The HMA domain-containing protein from Bacteroidota offers a chemically mixed site: two helices and an adjoining strand and loop, where nonpolar side chains lie among charges and exposed backbone. An antibody Fv must cover the nonpolar patches without stranding the polar groups. All structures and effects described here are predictions and may not reflect real binding.

Target: MKTLKFKTNIKCSGCIATVTPHLNALDGVENWKVDLENPEKILSVESTGATESQIIDSVITAGYKIEKMS

Starting Fv: VH: QVQLQQPGADLVRPGVSVKLSCKASGYTFTSSYMNWVKQRPGQGLEWIGMILVASGFTRLSQKFKDKATLTVDKSSSTAYMQLSSPTSEDSAVYYCARQNPSPPSSFYWGQGTLVTVSA VL: DIVLTQSPASLTVSLGQRATISCRASKSDDFGDYNYLEWYQQKPGQPPKLLIYRVSNLQSGIPARFSGSGSRTDFTLTINPVEADDVATYYCQQLLEGTYTFGGGTKLEIK

Folding the sequences together gives this model.
């Protein structure tokens, strides 16, 4: 299992509610969270098979912005 | 093999709502989005909206928010688009399109249903 | 609103020459390296077919004479050399802010 991290513009609890069905629909995501206290709104994903590309596409399709941290 | 089965044609009376179907096979239906696209004869493509099959979440373009309703039936792997109060402006080919995982966010298209709204 | 403006609306070229199709977006995504601008080919009576994804990546099975380029709001599809099989209408498409937008299309003909 890998932890993948991304900078995002997911800024509030309503934004989290909007992105939730998109991320929860991905196969291979064990858990995820957004650090709303971090200025960069870090999305952390515990992955057992979901790729960075799949996570990025899910967030963009949800209507939010995302950037790989590594 | 991925297939999206759409009826070839549907003849519709003005004002009588119509529900278009798109039966999916050859992939995990609940793992992706289904999109709908309109194309009037001799004209361009217009995105209507999408549905996230797993949750039923929908997003429609502003132009279609009062015209189209997107639903799914997971047990039959079928996506639906209902057109409310059809007029002659709704006469078009309507495509369903699966949002592919590879290349990401690209479309796999059905063959389209020609909807004709008779006067 | 997000708008894609394609030019020209119609293009006639000779076999073996270069065709260039422009797509200009009213809005771009500058947050990351992810620019979801796609090019589709459509022949009469058929659904669209993917040519180029994310600006410049050639889809598997598409001839190398198709290429895409551009950045921010200005994008180009190039067909070089043009062959008879390329008679079609070409659309750009953008995914931005959770919505898909298509360009108005460019009809390619051969003289």
């Amino acid at each position: 299992m890998k932890t993948l991290k991304f900078k995002t513009n997911i800024k509030c609890s309503g934004c989290i509610a909007t992105v939730t069905p998109h991320l929860n629909a991905l196969d291979g995501v064990e858990n995820w969270k957004v650090d709303l206290e971090n200025p960069e709104k870090i999305l952390s994903v515990e992955s057992t098979g979901a790729t960075e590309s799949q996570i990025i596409d899910s967030v963009i399709t949800a209507g939010y912005k995302i950037e790989k941290m590594s | 093999q991925v297939q999206l089965q759409q009826p070839g044609a549907d003849l519709v009376r003005p004002g009588v709502s119509v529900k278009l179907s798109c039966k999916a096979s050859g992939y995990t239906f609940t793992s992706s989005y289904m999109n709908w696209v309109k194309q009037r004869p001799g004209q361009g493509l217009e995105w209507i909206g999408m549905i996230l099959v797993a949750s039923g979440f929908t997003r429609l373009s502003q132009k279609f928010k009062d015209k189209a309703t997107l639903t799914v039936d997971k047990s039959s792997s079928t996506a639906y688009m209902q057109l409310s109060s059809p007029t002659s402006e709704d006469s078009a080919v309507y495509y369903c399109a699966r949002q592919n995982p590879s290349p990401p966010s690209s479309f796999y298209w059905g063959q389209g249903t020609l909807v004709t709204v008779s006067a | 609103d997000i708008v894609l403006t394609q030019s020209p609306a119609s293009l006639t070229v000779s076999l073996g020459q270069r065709a260039t199709i422009s797509c200009r977006a009213s809005k771009s995504d500058d947050f990351g390296d992810y620019n979801y601008l796609e090019w589709y080919q459509q022949k009469p009576g058929q659904p669209p077919k993917l040519l180029i994804y994310r600006v410049s990546n050639l889809q598997s099975g598409i001839p190398a004479r198709f290429s895409g380029s551009g950045s921010r709001t200005d994008f180009t599809l190039t067909i070089n050399p043009v062959e008879a099989d390329d008679v079609a209408t070409y659309y750009c498409q953008q995914l931005l802010e959770g919505t898909y937008t298509f360009g108005g299309g460019t009809k390619l003909e051969i003289k």

H: and L: mark heavy- and light-chain residues, numbered sequentially along each chain; unprefixed residues belong to the target. Each round mutates the reference, the best design so far.

## Round 1

Owing to H:Phe57 to Met and H:Arg59 to Val, the complex is predicted to weaken sharply. In the reference, these CDR-H2 residues rest against His22 and hydrogen-bond to the Thr61 and Ala62 backbone, respectively. Valine cannot supply such bonds, but the mutant's placement is too uncertain to assign new contacts or separate the two effects.

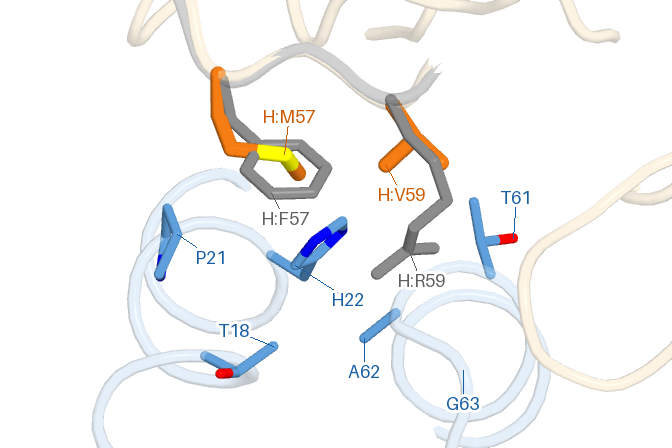
H:Phe57 to Met and H:Arg59 to Val overlaid on the reference pose near His22, Thr61 and Ala62, with old side chains gray, new ones orange and target residues blue. The close-ups each come from a single predicted structure, whose polar contacts are dashed; only those that persist from model to model count as bonds in the text.

## Round 2

In the presence of L:Tyr34 to Phe, predicted binding appears diminished. This CDR-L1 ring stays against Ile56 and adds Glu67, while L:Phe31 reaches Asn9. The added contacts bring no benefit, perhaps because a ring without a hydroxyl suits the acidic neighbor poorly.

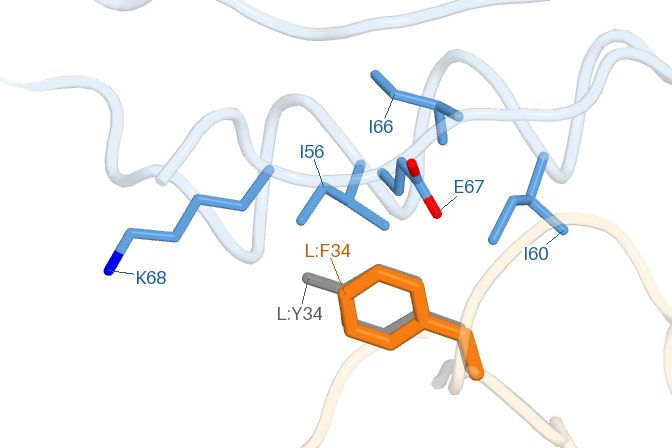
L:Tyr34 to Phe, with Ile56 and Glu67.

## Round 3

The mutant combining H:Tyr33 to Arg and L:Glu97 to Val has diminished predicted binding. In CDR-H1, tyrosine hydrogen-bonds to His22 and lies against both His22 and Thr61. Arginine abandons His22, forming a salt bridge with Asp57 and a hydrogen bond to Thr61. H:Met50 and H:Gln99 lose Thr61, and H:Leu52 loses Ala25, although other heavy-chain contacts form around Pro21, Ala25 and Leu26. L:97 only grazes Gly63 either way, so losing the tyrosine is the likelier cause.

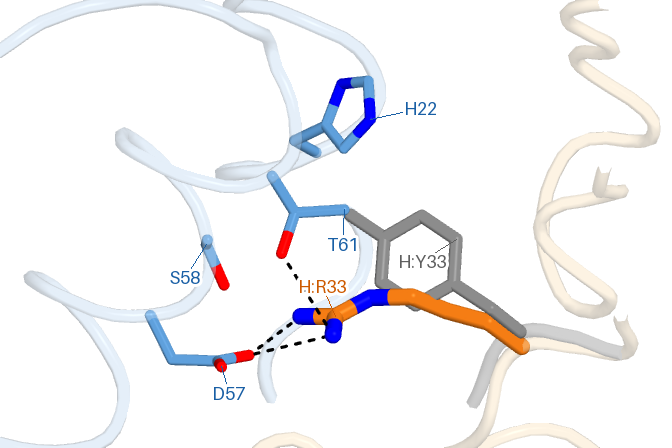
H:Tyr33 to Arg, with His22, Asp57 and Thr61.

## Round 4

Owing to H:Phe57 to Trp and L:Thr99 to Ile, the modelled complex strengthens. The larger indole keeps His22 and extends to Pro21, plausibly covering more of this helix surface. L:99 has no persistent target contact before or after, but its contribution cannot be excluded. Both mutations enter the reference.

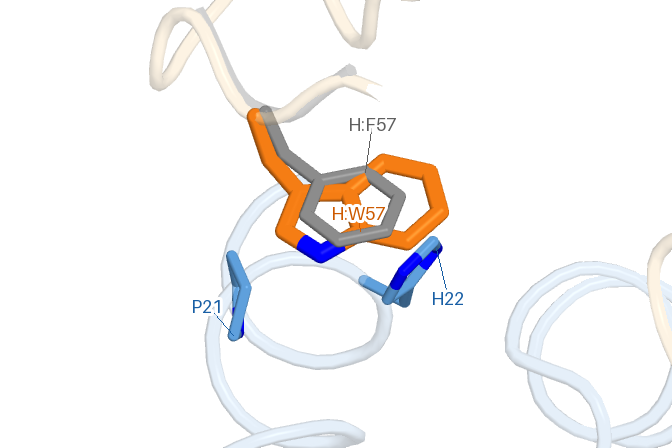
H:Phe57 to Trp, with Pro21 and His22.

## Round 5

With H:Ser55 to Trp and L:Phe31 to Tyr, predicted binding appears greatly diminished. The CDR-H2 serine only brushes Pro21, whereas tryptophan lies against Pro21 and Asn24 and hydrogen-bonds to the Pro21 backbone. In CDR-L1, tyrosine retains Thr8, Lys65 and Ile66 but loses Lys7 and Glu67. Either enlargement might fit poorly; the pairing leaves this unresolved.

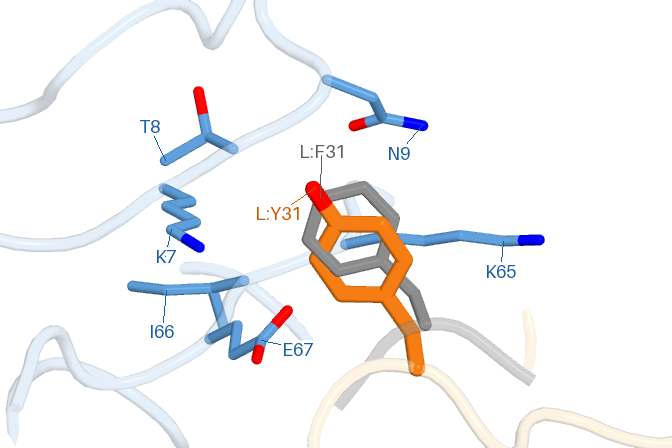
L:Phe31 to Tyr, with Lys7, Thr8, Lys65, Ile66 and Glu67.

## Round 6

For the mutant L:Gly98 to Gln, computed binding is greatly diminished. The CDR-L3 glycine skims Ile60, Thr61 and Gly63. Glutamine presses against Ala62 and Gly63 and bonds to the Ala62 backbone, which H:Arg59 relinquishes. A new salt bridge between L:Asp29 and Lys65 does not compensate. The long side chain may crowd the end of this helix.

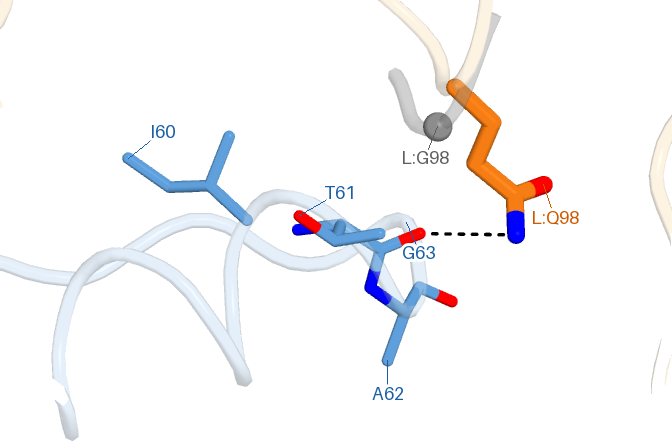
L:Gly98 to Gln, with Ile60, Thr61, Ala62 and Gly63.

## Round 7

Owing to L:Tyr34 to Trp, the complex is expected to weaken. The ring keeps Ile56 but trades Ile66 for Glu67, and new contacts elsewhere with Ala25, Gln54 and Lys65 do not offset the change. Both a smaller and a larger ring thus fall short, suggesting that the tyrosine hydroxyl matters.

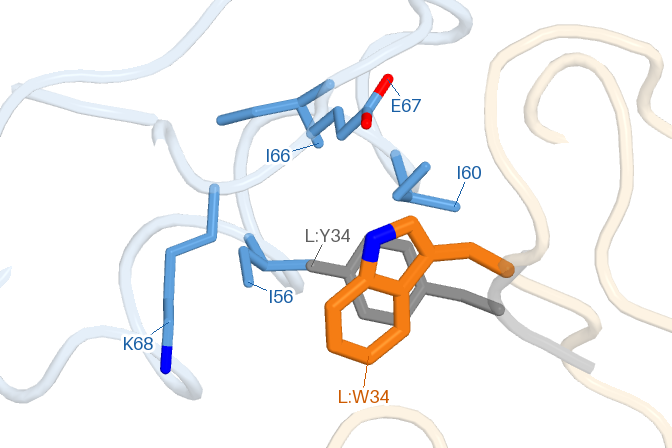
L:Tyr34 to Trp, with Ile56, Ile66 and Glu67.

## Round 8

In the presence of H:Met50 to Asp and H:Gln99 to Tyr, predicted binding appears essentially unaffected. H:50 in CDR-H2 loses Thr61, while H:99 in CDR-H3 exchanges its hydrogen bond to Asp57, present in the current reference, for bonding and packing at Thr61. H:Pro101 and L:Arg54 engage Asp57, and H:Arg59 releases Ala62. Gains and losses seem to balance, and the reference stays.

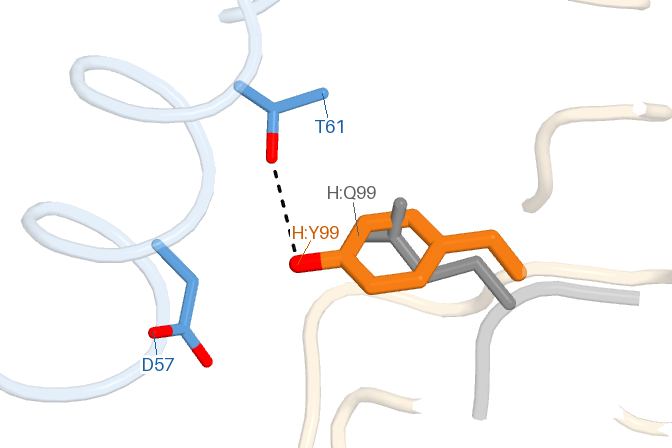
H:Gln99 to Tyr, with Asp57 and Thr61.

## Round 9

The mutant L:Leu95 to Trp shows greatly diminished binding in the prediction. This CDR-L3 leucine meets Ile60 in a simple aliphatic pairing. Tryptophan spreads onto Asp57 and Thr61 as well, and is probably too bulky for a helix face that other binder residues already occupy.

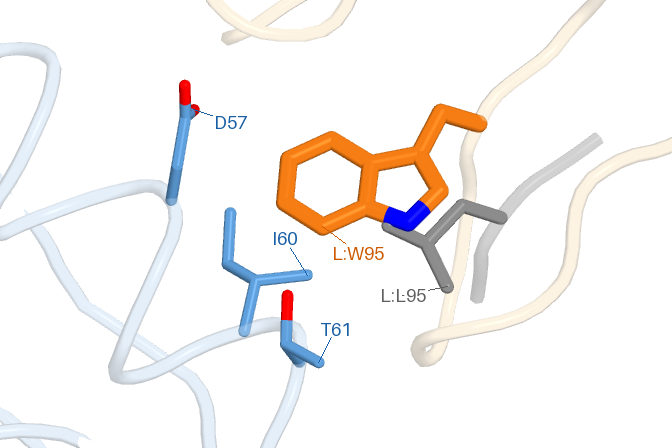
L:Leu95 to Trp, with Asp57, Ile60 and Thr61.

## Round 10

Owing to H:Arg59 to His and L:Glu97 to Gln, the modelled complex weakens sharply. The shorter histidine loses the backbone bonds to Thr61 and Ala62 and finds no lasting partner. L:97 remains marginal, now brushing Ile60 as well as Gly63. The cost probably lies with arginine, whose reach and charge suit the carbonyls at a helix end.

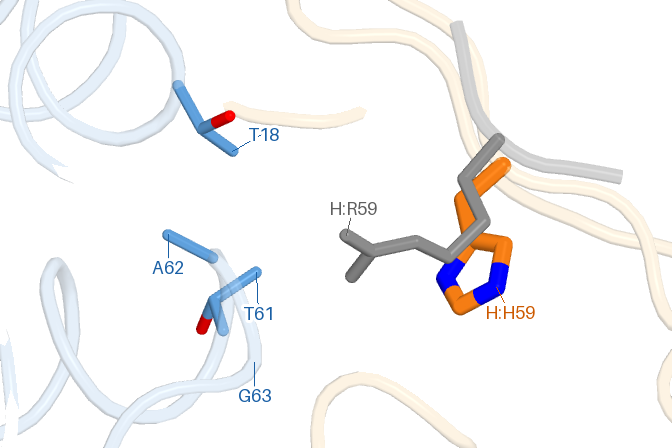
H:Arg59 to His, with Thr61 and Ala62.

## Round 11

With H:Tyr33 to Glu and H:Arg59 to Ser, predicted binding appears greatly diminished. The Fv adopts a different pose, in which glutamate bonds to Ser13 and the Gly14 backbone and serine grazes Ala17. Their former contacts with His22, Thr61 and Ala62 vanish, suggesting that the original pair helps set the orientation.

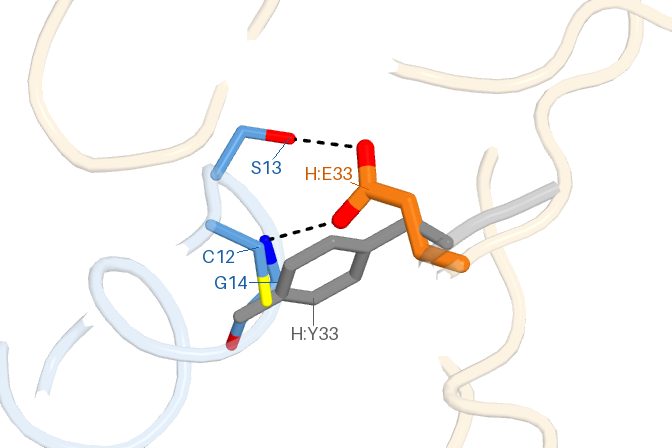
H:Tyr33 to Glu near Cys12, Ser13 and Gly14, with the reference overlaid on the mutant's pose.

## Round 12

In the mutant carrying L:Tyr36 to Lys and L:Gly98 to Thr, predicted binding is about preserved. At L:36 in CDR-L1, a salt bridge to Asp57 replaces ring contacts with Asp57 and Ile60. Threonine only skims Thr61 through Gly63, and the heavy chain gains contacts with Ala25, Asp27 and Gln54. H:Arg59 again releases Ala62, so that loss alone seems insufficient to explain round 6. The reference stays.

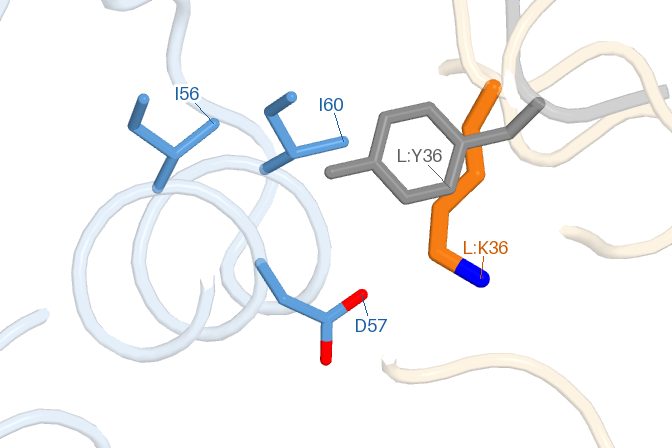
L:Tyr36 to Lys, with Ile56, Asp57 and Ile60.

## Round 13

With H:Ser105 to Lys and L:Phe31 to Lys, the complex is predicted to hold much as before. H:105 in CDR-H3 still touches Asp57 but loses its hydrogen bond. L:31 retains only Glu67 from its broad footprint on the strands and loops. The contacts do not explain this tolerance, though both lysines lie beside acidic residues. Neither is retained.

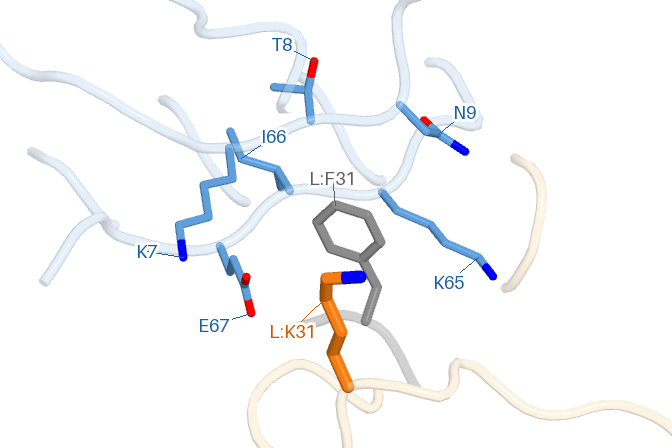
L:Phe31 to Lys, with Lys7, Thr8, Lys65, Ile66 and Glu67.

## Round 14

In the presence of H:Gln99 to Pro and H:Pro104 to Ser, computed binding appears little affected. H:99 and H:Ser105 lose their hydrogen bonds to Asp57. H:104, previously just resting against that aspartate, now bonds to it through both backbone and side chain. CDR-H3 donors seem able to substitute for one another, and the reference stays.

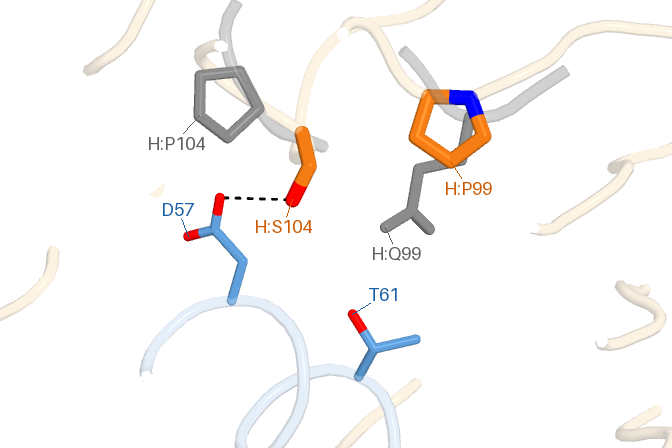
H:Gln99 to Pro and H:Pro104 to Ser, with Asp57 and Thr61.

## Round 15

The mutant H:Ser106 to Phe has enhanced predicted binding. Neither residue contacts the target persistently, but the hydrogen bond to Asp57 passes from H:Ser105 to H:Ser102. The effect is presumably indirect, perhaps through the shape of CDR-H3. The mutation is retained.

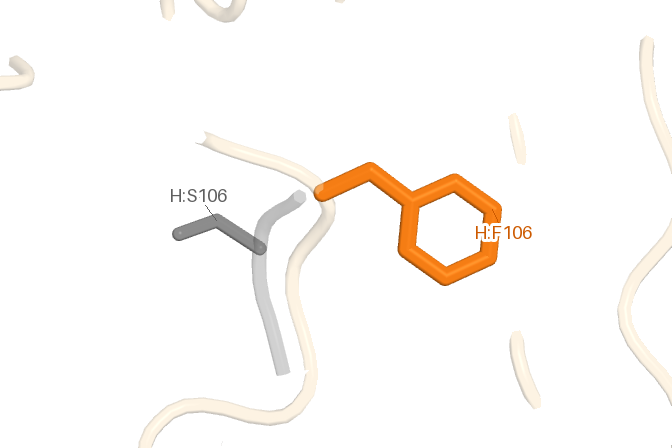
H:Ser106 to Phe, with no target residue near enough to be drawn.

## The resulting design

The best design carries H:Phe57 to Trp, H:Ser106 to Phe and L:Thr99 to Ile. It is predicted to bind far better than the starting Fv, with a confidently modelled interface.

Final Fv: VH: QVQLQQPGADLVRPGVSVKLSCKASGYTFTSSYMNWVKQRPGQGLEWIGMILVASGWTRLSQKFKDKATLTVDKSSSTAYMQLSSPTSEDSAVYYCARQNPSPPSFFYWGQGTLVTVSA VL: DIVLTQSPASLTVSLGQRATISCRASKSDDFGDYNYLEWYQQKPGQPPKLLIYRVSNLQSGIPARFSGSGSRTDFTLTINPVEADDVATYYCQQLLEGIYTFGGGTKLEIK

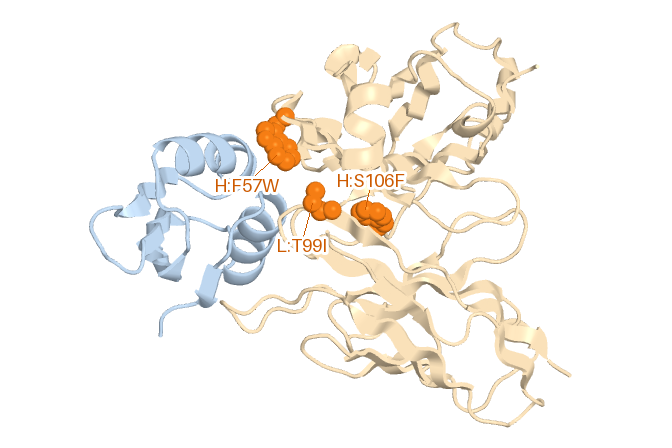
The final complex, with the target pale blue, the Fv pale orange and the mutated side chains as orange spheres.

## What the target wants

The predictions favor aromatic and aliphatic cover for Pro21, His22 and Ala25, supplied by H:Tyr33, H:Leu52 and H:Trp57. They also favor a long cationic donor, H:Arg59, at the Thr61 and Ala62 backbone: every replacement fares far worse, although each comes with a second mutation. Ile60 suits the modest bulk of L:Leu95. Ile56 suits L:Tyr34, which also bonds to the Lys68 backbone in the final model.

Asp57 accepts various donors and cations, ending with H:Ser102 and L:Tyr36, and Phe at H:106 appears to help indirectly. L:Phe31 covers the neighboring strands but seems replaceable in some combinations.

The predictions disfavor Trp at L:95, Gln at L:98, other rings at L:34 and, with less certainty, charged residues at H:33. Extra contacts alone are a poor guide, since several mutants gain them while their predicted binding falls.